User: What surface does this nanobody cover on its target, a small nuclear ribonucleoprotein from Thermoproteaceae?

Target: MSNKAQQLKLPSPLKVLSKMVNKVVVARLKGDVVVRGILSIYDSCMNLVLDEAEELDKNGATKMKYGRILIRGSQIIYISSEEAAA

Starting nanobody: EVQLVESGGRLVRTGGSLRLSCAASGFTESIFVAGWFRQAPGKEREVVAAIFIATGEAWHADSVKGRFTISRDNAKNTVYLQMNSLKPEDTAVYYCAADRFGIVRLDRLDYWGQGTQVTVSS

Structure prediction before any mutation:
């Protein structure tokens, strides 16, 4: 049964994620980990696949390059697209 | 502490089908992700498909999309790779791999099986 709050068009995290597919995103994760990569896949639990992923340091510089990384949704504090920020 | 055992690899003809199985045992209850990887002679190991265990959302490498399907049966702690329309270039050792952590690199999953040989003849 659908929740009536969804009829009020409150933005869901999944709707926000759908607009970020194939874009560069920055995810802040538990444990002060920040990862930048191209969002290729997400699921209903907000699990993510990021391509060309890099861990960033506190200044936003690349700390480590990972390649393809998978992130459990429960690890995500927030996620945003990185438009023109590169 | 998680053990993975692959089975099902064998010789098949071009155009044939084969299903690989990966049985997990040990502390399997928080496995986050599982995948199938393959390594052909003289080549680097590559991801074939991966699946989020809790939701069943999967992705497949472009080279196998439409021909291979990863799936899982959580009641049996088993992950499958259904391989159809096999080609000689699919010849490789196929590995099952999994991880329990919430942030993982695909090339560094913690748990790996020993591999099962798939050979596709002309």
């Amino acid at each position: 049964m659908s929740n009536k709050a969804q009829q009020l068009k409150l933005p869901s995290p999944l709707k926000v994620l759908s607009k970020m597919v194939n874009k560069v995103v920055v995810a802040r994760l538990k444990g002060d980990v920040v990862v930048r990569g191209i969002l290729s896949i997400y699921d209903s639990c907000m699990n993510l696949v990021l391509d060309e992923a890099e861990e960033l340091d506190k200044n936003g510089a690349t700390k480590m390059k990972y390649g393809r990384i998978l992130i459990r949704g429960s690890q995500i504090i927030y996620i945003s697209s990185e438009e023109a920020a590169a | 502490e998680v053990q993975l055992v692959e089975s099902g690899g064998r010789l098949v003809r071009t155009g044939g089908s084969l299903r690989l199985s990966c049985a997990a045992s040990g502390f399997t209850e928080s496995i986050f992700v599982a995948g199938w990887f393959r390594q052909a002679p003289g080549k680097e190991r590559e991801v074939v498909a991966a699946i989020f265990i809790a939701t069943g959302e999967a992705w497949h490498a472009d080279s196998v999309k439409g021909r291979f399907t990863i799936s899982r049966d959580n009641a049996k702690n088993t992950v499958y790779l259904q391989m159809n329309s096999l080609k000689p270039e699919d010849t490789a050792v196929y590995y099952c791999a999994a991880d329990r952590f919430g942030i993982v690199r695909l090339d560094r999953l913690d748990y790996w099986g020993q591999g099962t040989q798939v050979t596709v003849s002309s």

Reply: It covers a patch of strands carrying target I41, D43, N47 to V49 and Y66 to I71, plus neighbours such as R72. The binder's CDR3 forms backbone hydrogen bonds with target R68, L70 and R72, while side chains from all three CDRs gather around that leucine. Numbering is sequential along each chain. All structures and binding outcomes here come from computed models of the complex, not from measurements.

User: Binder V33, in CDR1, rests against target L70. Would one expect the V33L mutant to bind less well than the parent sequence, meaning the best design so far?

Reply: Yes, weaker binding is predicted. The mutant cannot be placed reliably on the target. Leucine's extra carbon may crowd a space that valine fits, and V33 stays.

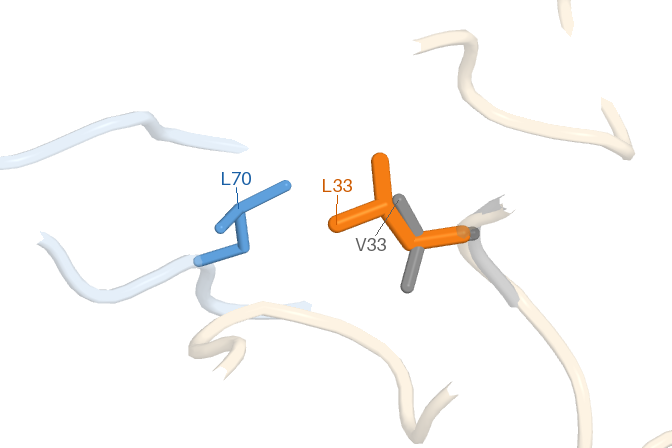
V33L laid onto the parent's pose near target L70, with the old side chain gray, the new one orange and the target blue. The close-ups each come from a single predicted structure, whose polar contacts are dashed; only those that persist from model to model count as bonds in the text.

User: Binder I103, in CDR3, touches target L29, I69, I71 and Q75. Is I103T a good idea or a bad idea for binding?

Reply: A bad idea, as predicted binding drops. No dependable pose emerges. Threonine is smaller and carries a hydroxyl, so it probably covers this mostly hydrophobic patch less well.

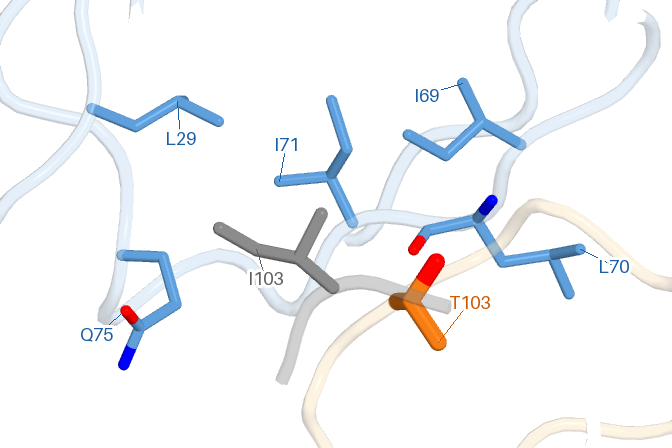
I103T laid onto the parent's pose, with target L29, I69, L70, I71 and Q75.

User: Binder R105, in CDR3, lies against target Y66 and hydrogen bonds to its backbone. Give me a call on R105N: keep, cut, or indifferent?

Reply: Cut, because modelled binding worsens. The mutant's placement is uncertain. Asparagine can donate hydrogen bonds too, but may be too short to reach the same partner.

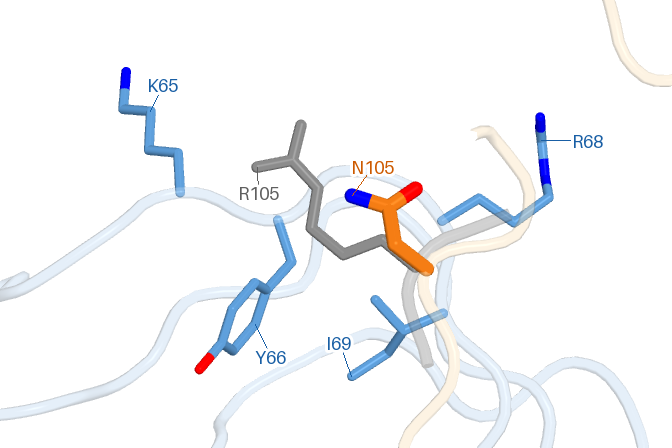
R105N with target K65, Y66, R68 and I69.

User: Binder A54, in CDR2, has no consistent contact with the target. How does A54G stack up against the parent sequence?

Reply: Ahead of it on predicted binding, so A54G joins the parent sequence. Glycine makes no consistent contact either, and binder V104 stops packing against target L70. The contacts do not explain the gain, though glycine might let the loop bend more comfortably.

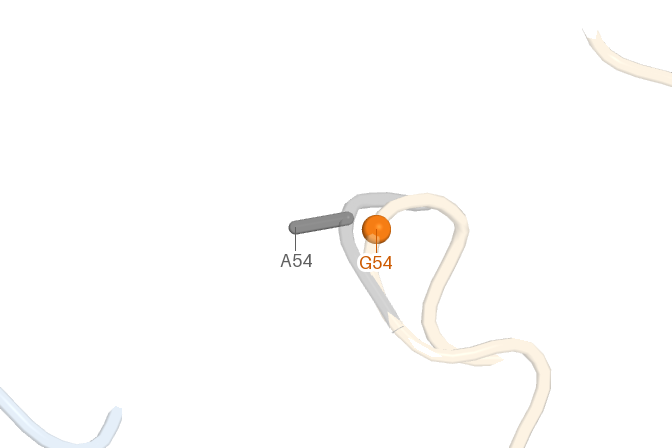
A54G, with no target residue close enough to draw.

User: In this parent sequence, binder R105 still leans on target Y66. Is weaker binding expected from R105Y?

Reply: Yes, much weaker binding is predicted, and there is no trustworthy pose. Two tyrosines can stack in principle, but a rigid ring may be unable to follow the path of arginine's flexible chain. The positive charge is also gone.

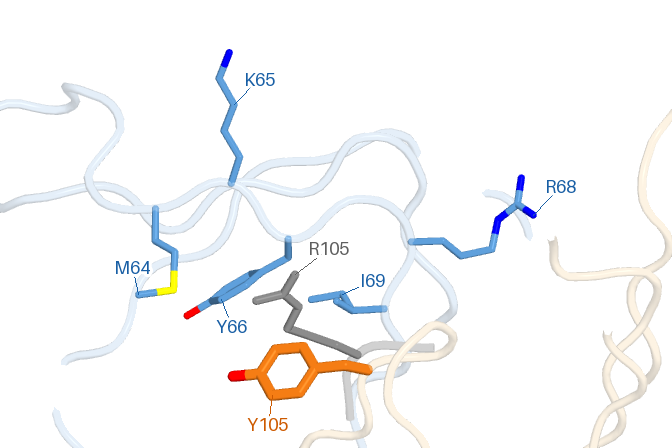
R105Y with target M64, K65, Y66, R68 and I69.

User: Binder L106, in CDR3, pairs its backbone with target R68 and nestles against both R68 and L70. Is L106R a good or bad idea?

Reply: A bad one, with a steep fall in predicted binding. The models settle on no clear arrangement. Arginine would put a positive charge beside target R68 and remove a hydrophobic partner for target L70, and either could hurt.

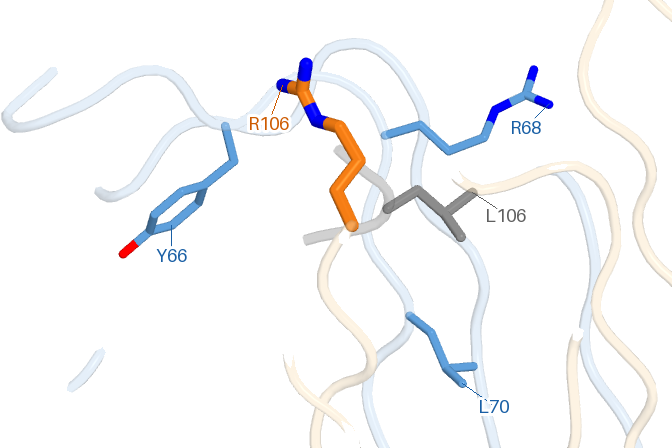
L106R with target Y66, R68 and L70.

User: Binder F52, in CDR2, sits on target N47, L48, V49 and L70. What is the call on F52S: keep, cut, or indifferent?

Reply: Cut. Computed binding is far worse, and the pose is unresolved. A small polar serine presumably leaves bare much of the surface that the phenyl ring covers.

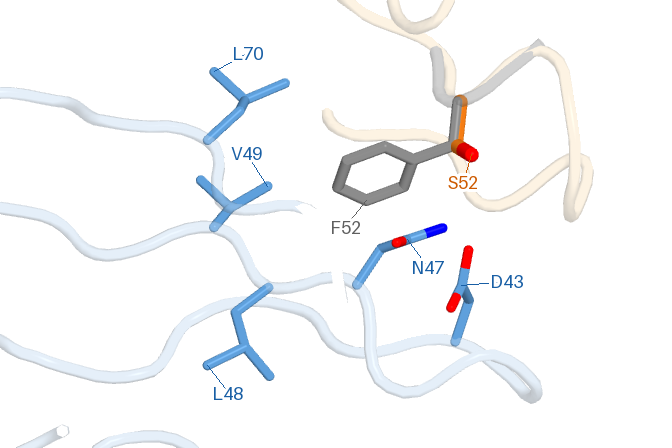
F52S laid onto the parent's pose, with target D43, N47, L48, V49 and L70.

User: Back to binder L106, against target R68 and L70. How does L106Q compare with the parent sequence?

Reply: It falls far behind in the predictions, with no reliable placement. Glutamine is neutral, so charge repulsion cannot be the whole story at this position. Losing leucine's hydrophobic packing is a likelier common cause.

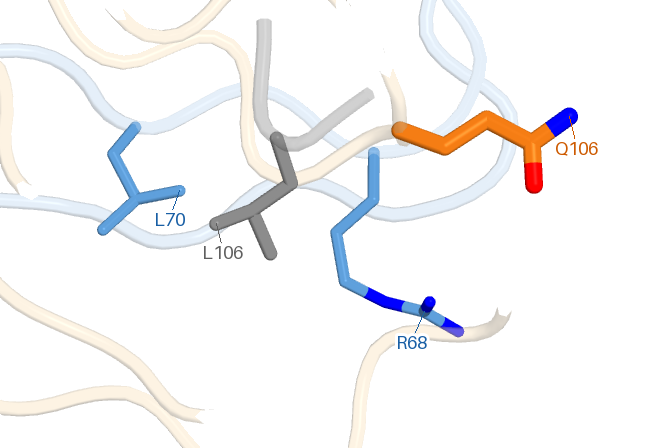
L106Q laid onto the parent's pose, with target R68 and L70.

User: F52Y adds a hydroxyl to the binder ring that touches target N47, L48, V49 and L70. Would one expect this mutant to bind less well?

Reply: Yes, far weaker binding is expected. Its contacts cannot be assigned with confidence. An aromatic ring alone seems insufficient: the hydroxyl may lack room, or be buried without a hydrogen bond partner.

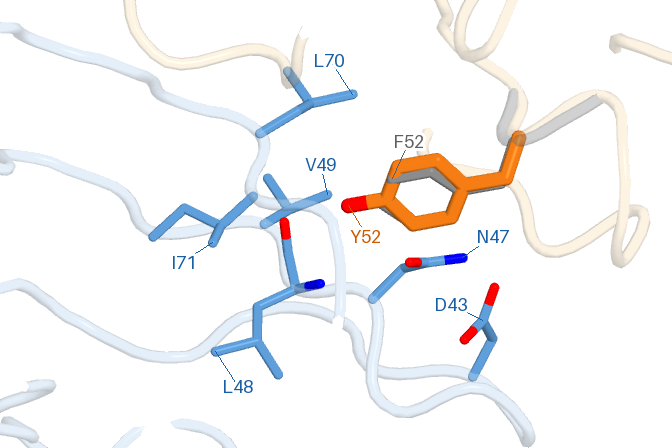
F52Y laid onto the parent's pose, with target D43, N47, L48, V49, L70 and I71.

User: And F52L, which puts leucine over those same four target residues: good idea or bad?

Reply: Bad, since predicted binding drops sharply. No convincing complex emerges. Leucine is hydrophobic, but it is shorter and branched, which suggests that the site needs phenylalanine's broad, flat shape as well.

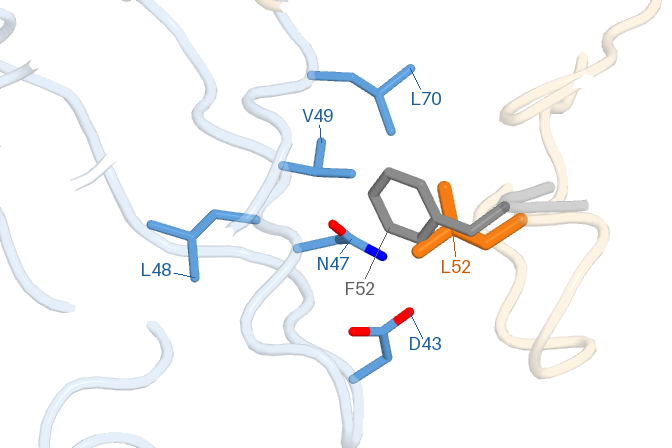
F52L with target D43, N47, L48, V49 and L70.

User: Binder F101, in CDR3, only grazes target R72. Keep, cut, or indifferent on F101S?

Reply: Keep. Modelled binding improves, and the parent sequence now carries A54G and F101S. Serine also just brushes target R72, while binder I103 loses its contact with target Q75, so no new contact explains the gain. A polar side chain may simply suit a position where a ring finds little to pack against.

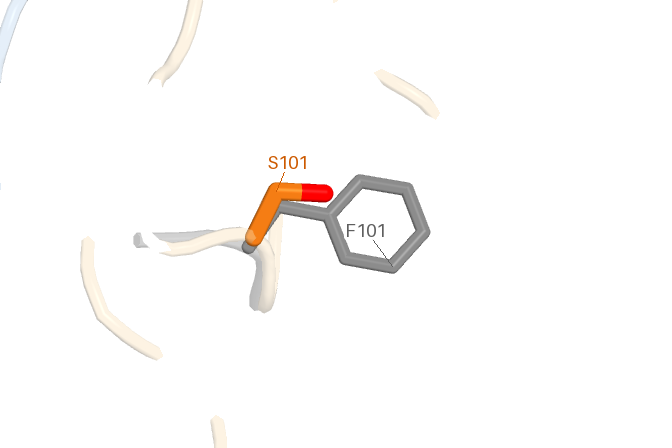
F101S, with no target residue near enough to show.

User: With binder S101 now skimming target R72, how does S101Q stack up against the parent sequence?

Reply: Roughly level on predicted binding, so serine stays. Glutamine makes the same marginal contact. The position appears to accept polar side chains of different lengths.

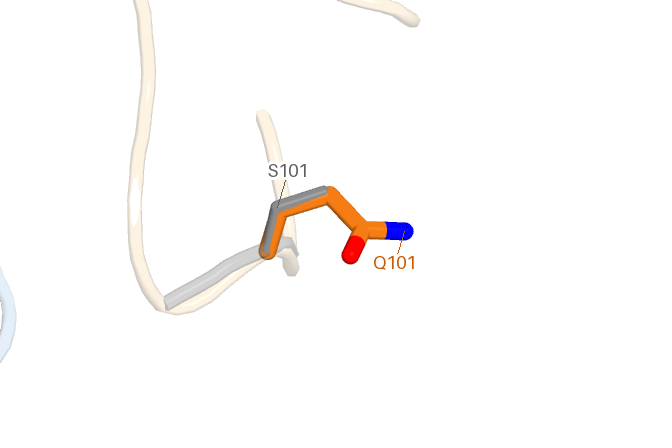
S101Q, with no target residue within drawing range.

User: Is weaker binding expected from L106N, which replaces the binder leucine lying against target R68 and L70?

Reply: Yes, a large loss is predicted, and the pose is again uncertain. Asparagine is close to leucine in size and branching but is polar, which strengthens the inference that hydrophobic character matters here.

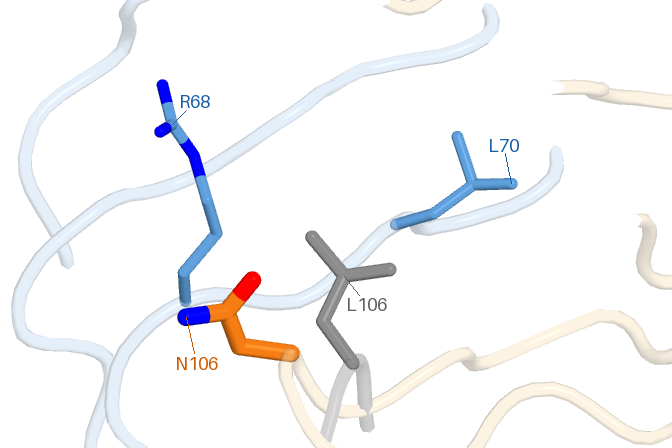
L106N with target R68 and L70.

User: Binder F52 still covers target N47, L48, V49 and L70. With F101S in the parent sequence, is F52S a good or bad idea?

Reply: Still bad: computed binding falls heavily, and no credible pose results. The change in CDR3 apparently does not make up for losing the ring in CDR2.

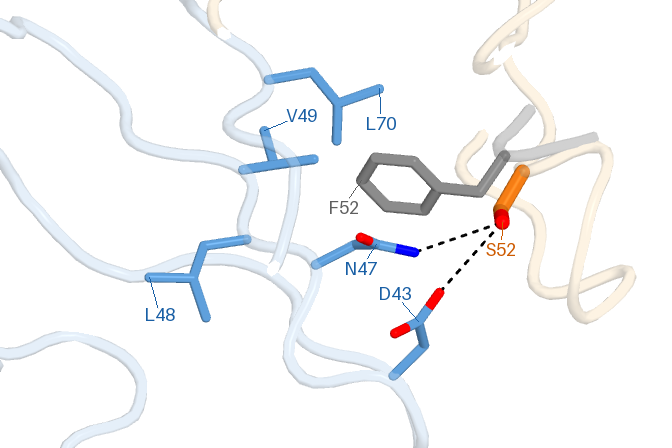
F52S with target D43, N47, L48, V49 and L70.

User: Binder G102, in CDR3, shares a backbone hydrogen bond with target R72. Your call on G102L: keep, cut, or indifferent?

Reply: Cut, as predicted binding is much worse. Leucine retains that bond and packs against target R72 and Q75. Binder F52 also gains contact with target D43, and binder I103 with target I71. However, binder R100 loses a backbone hydrogen bond to target R72. The added bulk may distort the loop at a cost that the extra contacts do not repay.

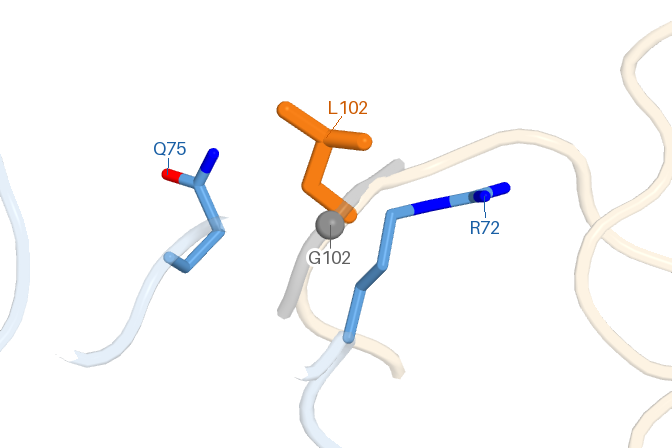
G102L with target R72 and Q75.

User: F52T places threonine where the binder's ring meets target N47, L48, V49 and L70. Where does it stand against the parent sequence?

Reply: Far behind on modelled binding. Threonine reaches only target L70, and the backbone hydrogen bond from binder R100 to target R72 disappears. The shrunken footprint supports the idea that phenylalanine is needed to span the two target strands.

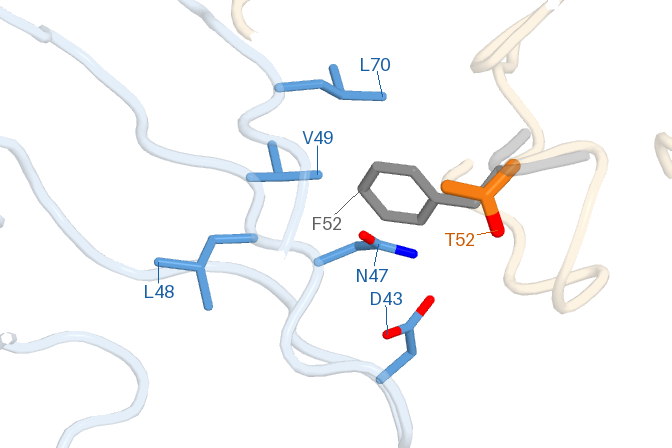
F52T with target D43, N47, L48, V49 and L70.

User: Binder R105 now lies along target Y66 and I69. Would one expect R105K to bind less well?

Reply: Yes, weaker binding is expected. Lysine still touches target Y66 but loses I69. Since it keeps the positive charge, arginine's longer reach and flat guanidinium group probably matter too.

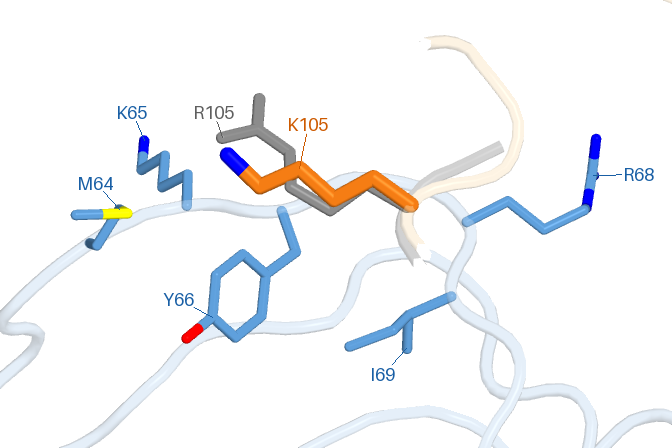
R105K with target M64, K65, Y66, R68 and I69.

User: Binder S101 has just a glancing contact with target R72. Is S101W a good or bad idea?

Reply: A bad idea, with a large predicted drop. Tryptophan finds no steady contact with the target. So small a contact change hardly explains the loss, but both aromatic residues tried here trail serine and glutamine, suggesting that bulky rings disturb the loop.

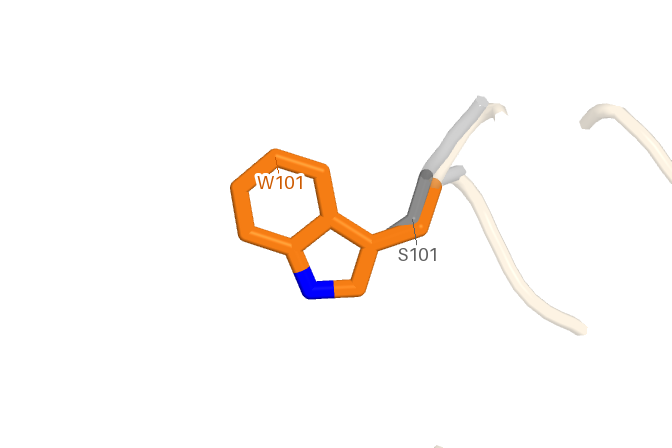
S101W, with no target residue close enough to appear.

User: Binder E57, in CDR2, touches target I41 and D43. Give me a call on E57T: keep, cut, or indifferent?

Reply: Keep, because predicted binding improves greatly. Threonine gives up target I41 but stays against D43 and now hydrogen bonds to it. The likely benefit is that a repulsion between two negative charges gives way to a hydroxyl donating to a carboxylate. E57T enters the parent sequence.

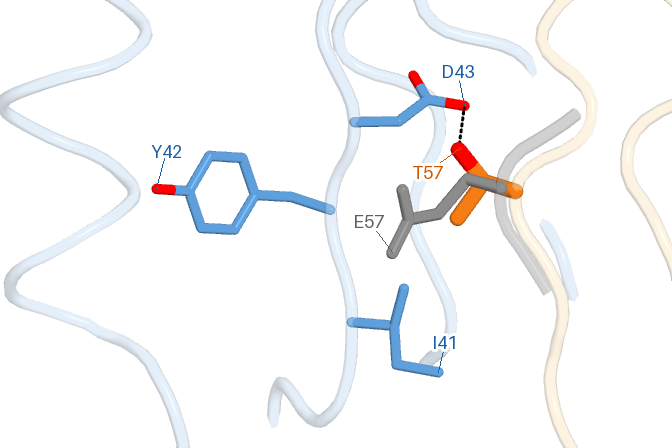
E57T with target I41, Y42 and D43.

User: Which design ranks highest overall?

Reply: The one combining A54G, E57T and F101S. Its predicted binding is far better than the starting nanobody's, and its interface is modelled with confidence.

Its sequence: EVQLVESGGRLVRTGGSLRLSCAASGFTESIFVAGWFRQAPGKEREVVAAIFIGTGTAWHADSVKGRFTISRDNAKNTVYLQMNSLKPEDTAVYYCAADRSGIVRLDRLDYWGQGTQVTVSS

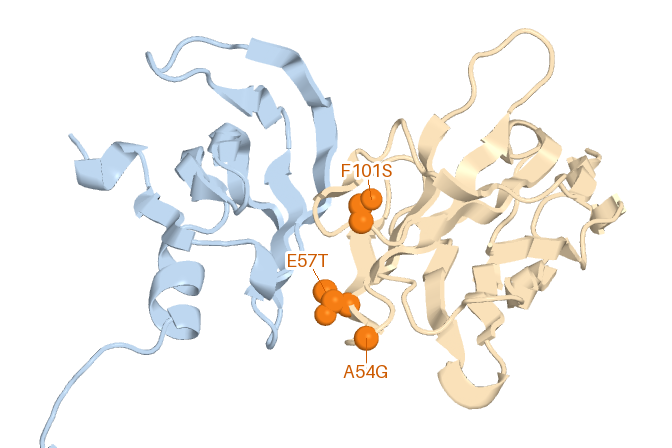
The whole final complex, with the target pale blue, the binder pale orange and the side chains that differ from the start as orange spheres.

User: What does this target want from a binder?

Reply: The predictions favor a closely fitted hydrophobic cluster around target L70, made of binder V33, F52 and L106. Every replacement tried at 52 and 106 carries a large predicted cost. They also favor a CDR3 that pairs with the target backbone through binder G102, V104 and L106, with hydrophobic I103 against target L29 and arginine at 105 along target Y66 and I69.

Near target D43, they favor neutral hydrogen bond donors, supplied by binder T55 and T57. Binder F32, W59 and R100 also contact the target, but like T55 and V104 they are untested by mutation. Where the binder makes little contact, glycine is preferred at 54 and serine or glutamine at 101.

The binder changes they disfavor are an acid at 57, polar residues at 103 or 106, extra bulk at 33 or 102, and aromatic rings at 101. Even mutations that look conservative, such as F52Y and R105K, are predicted to weaken binding.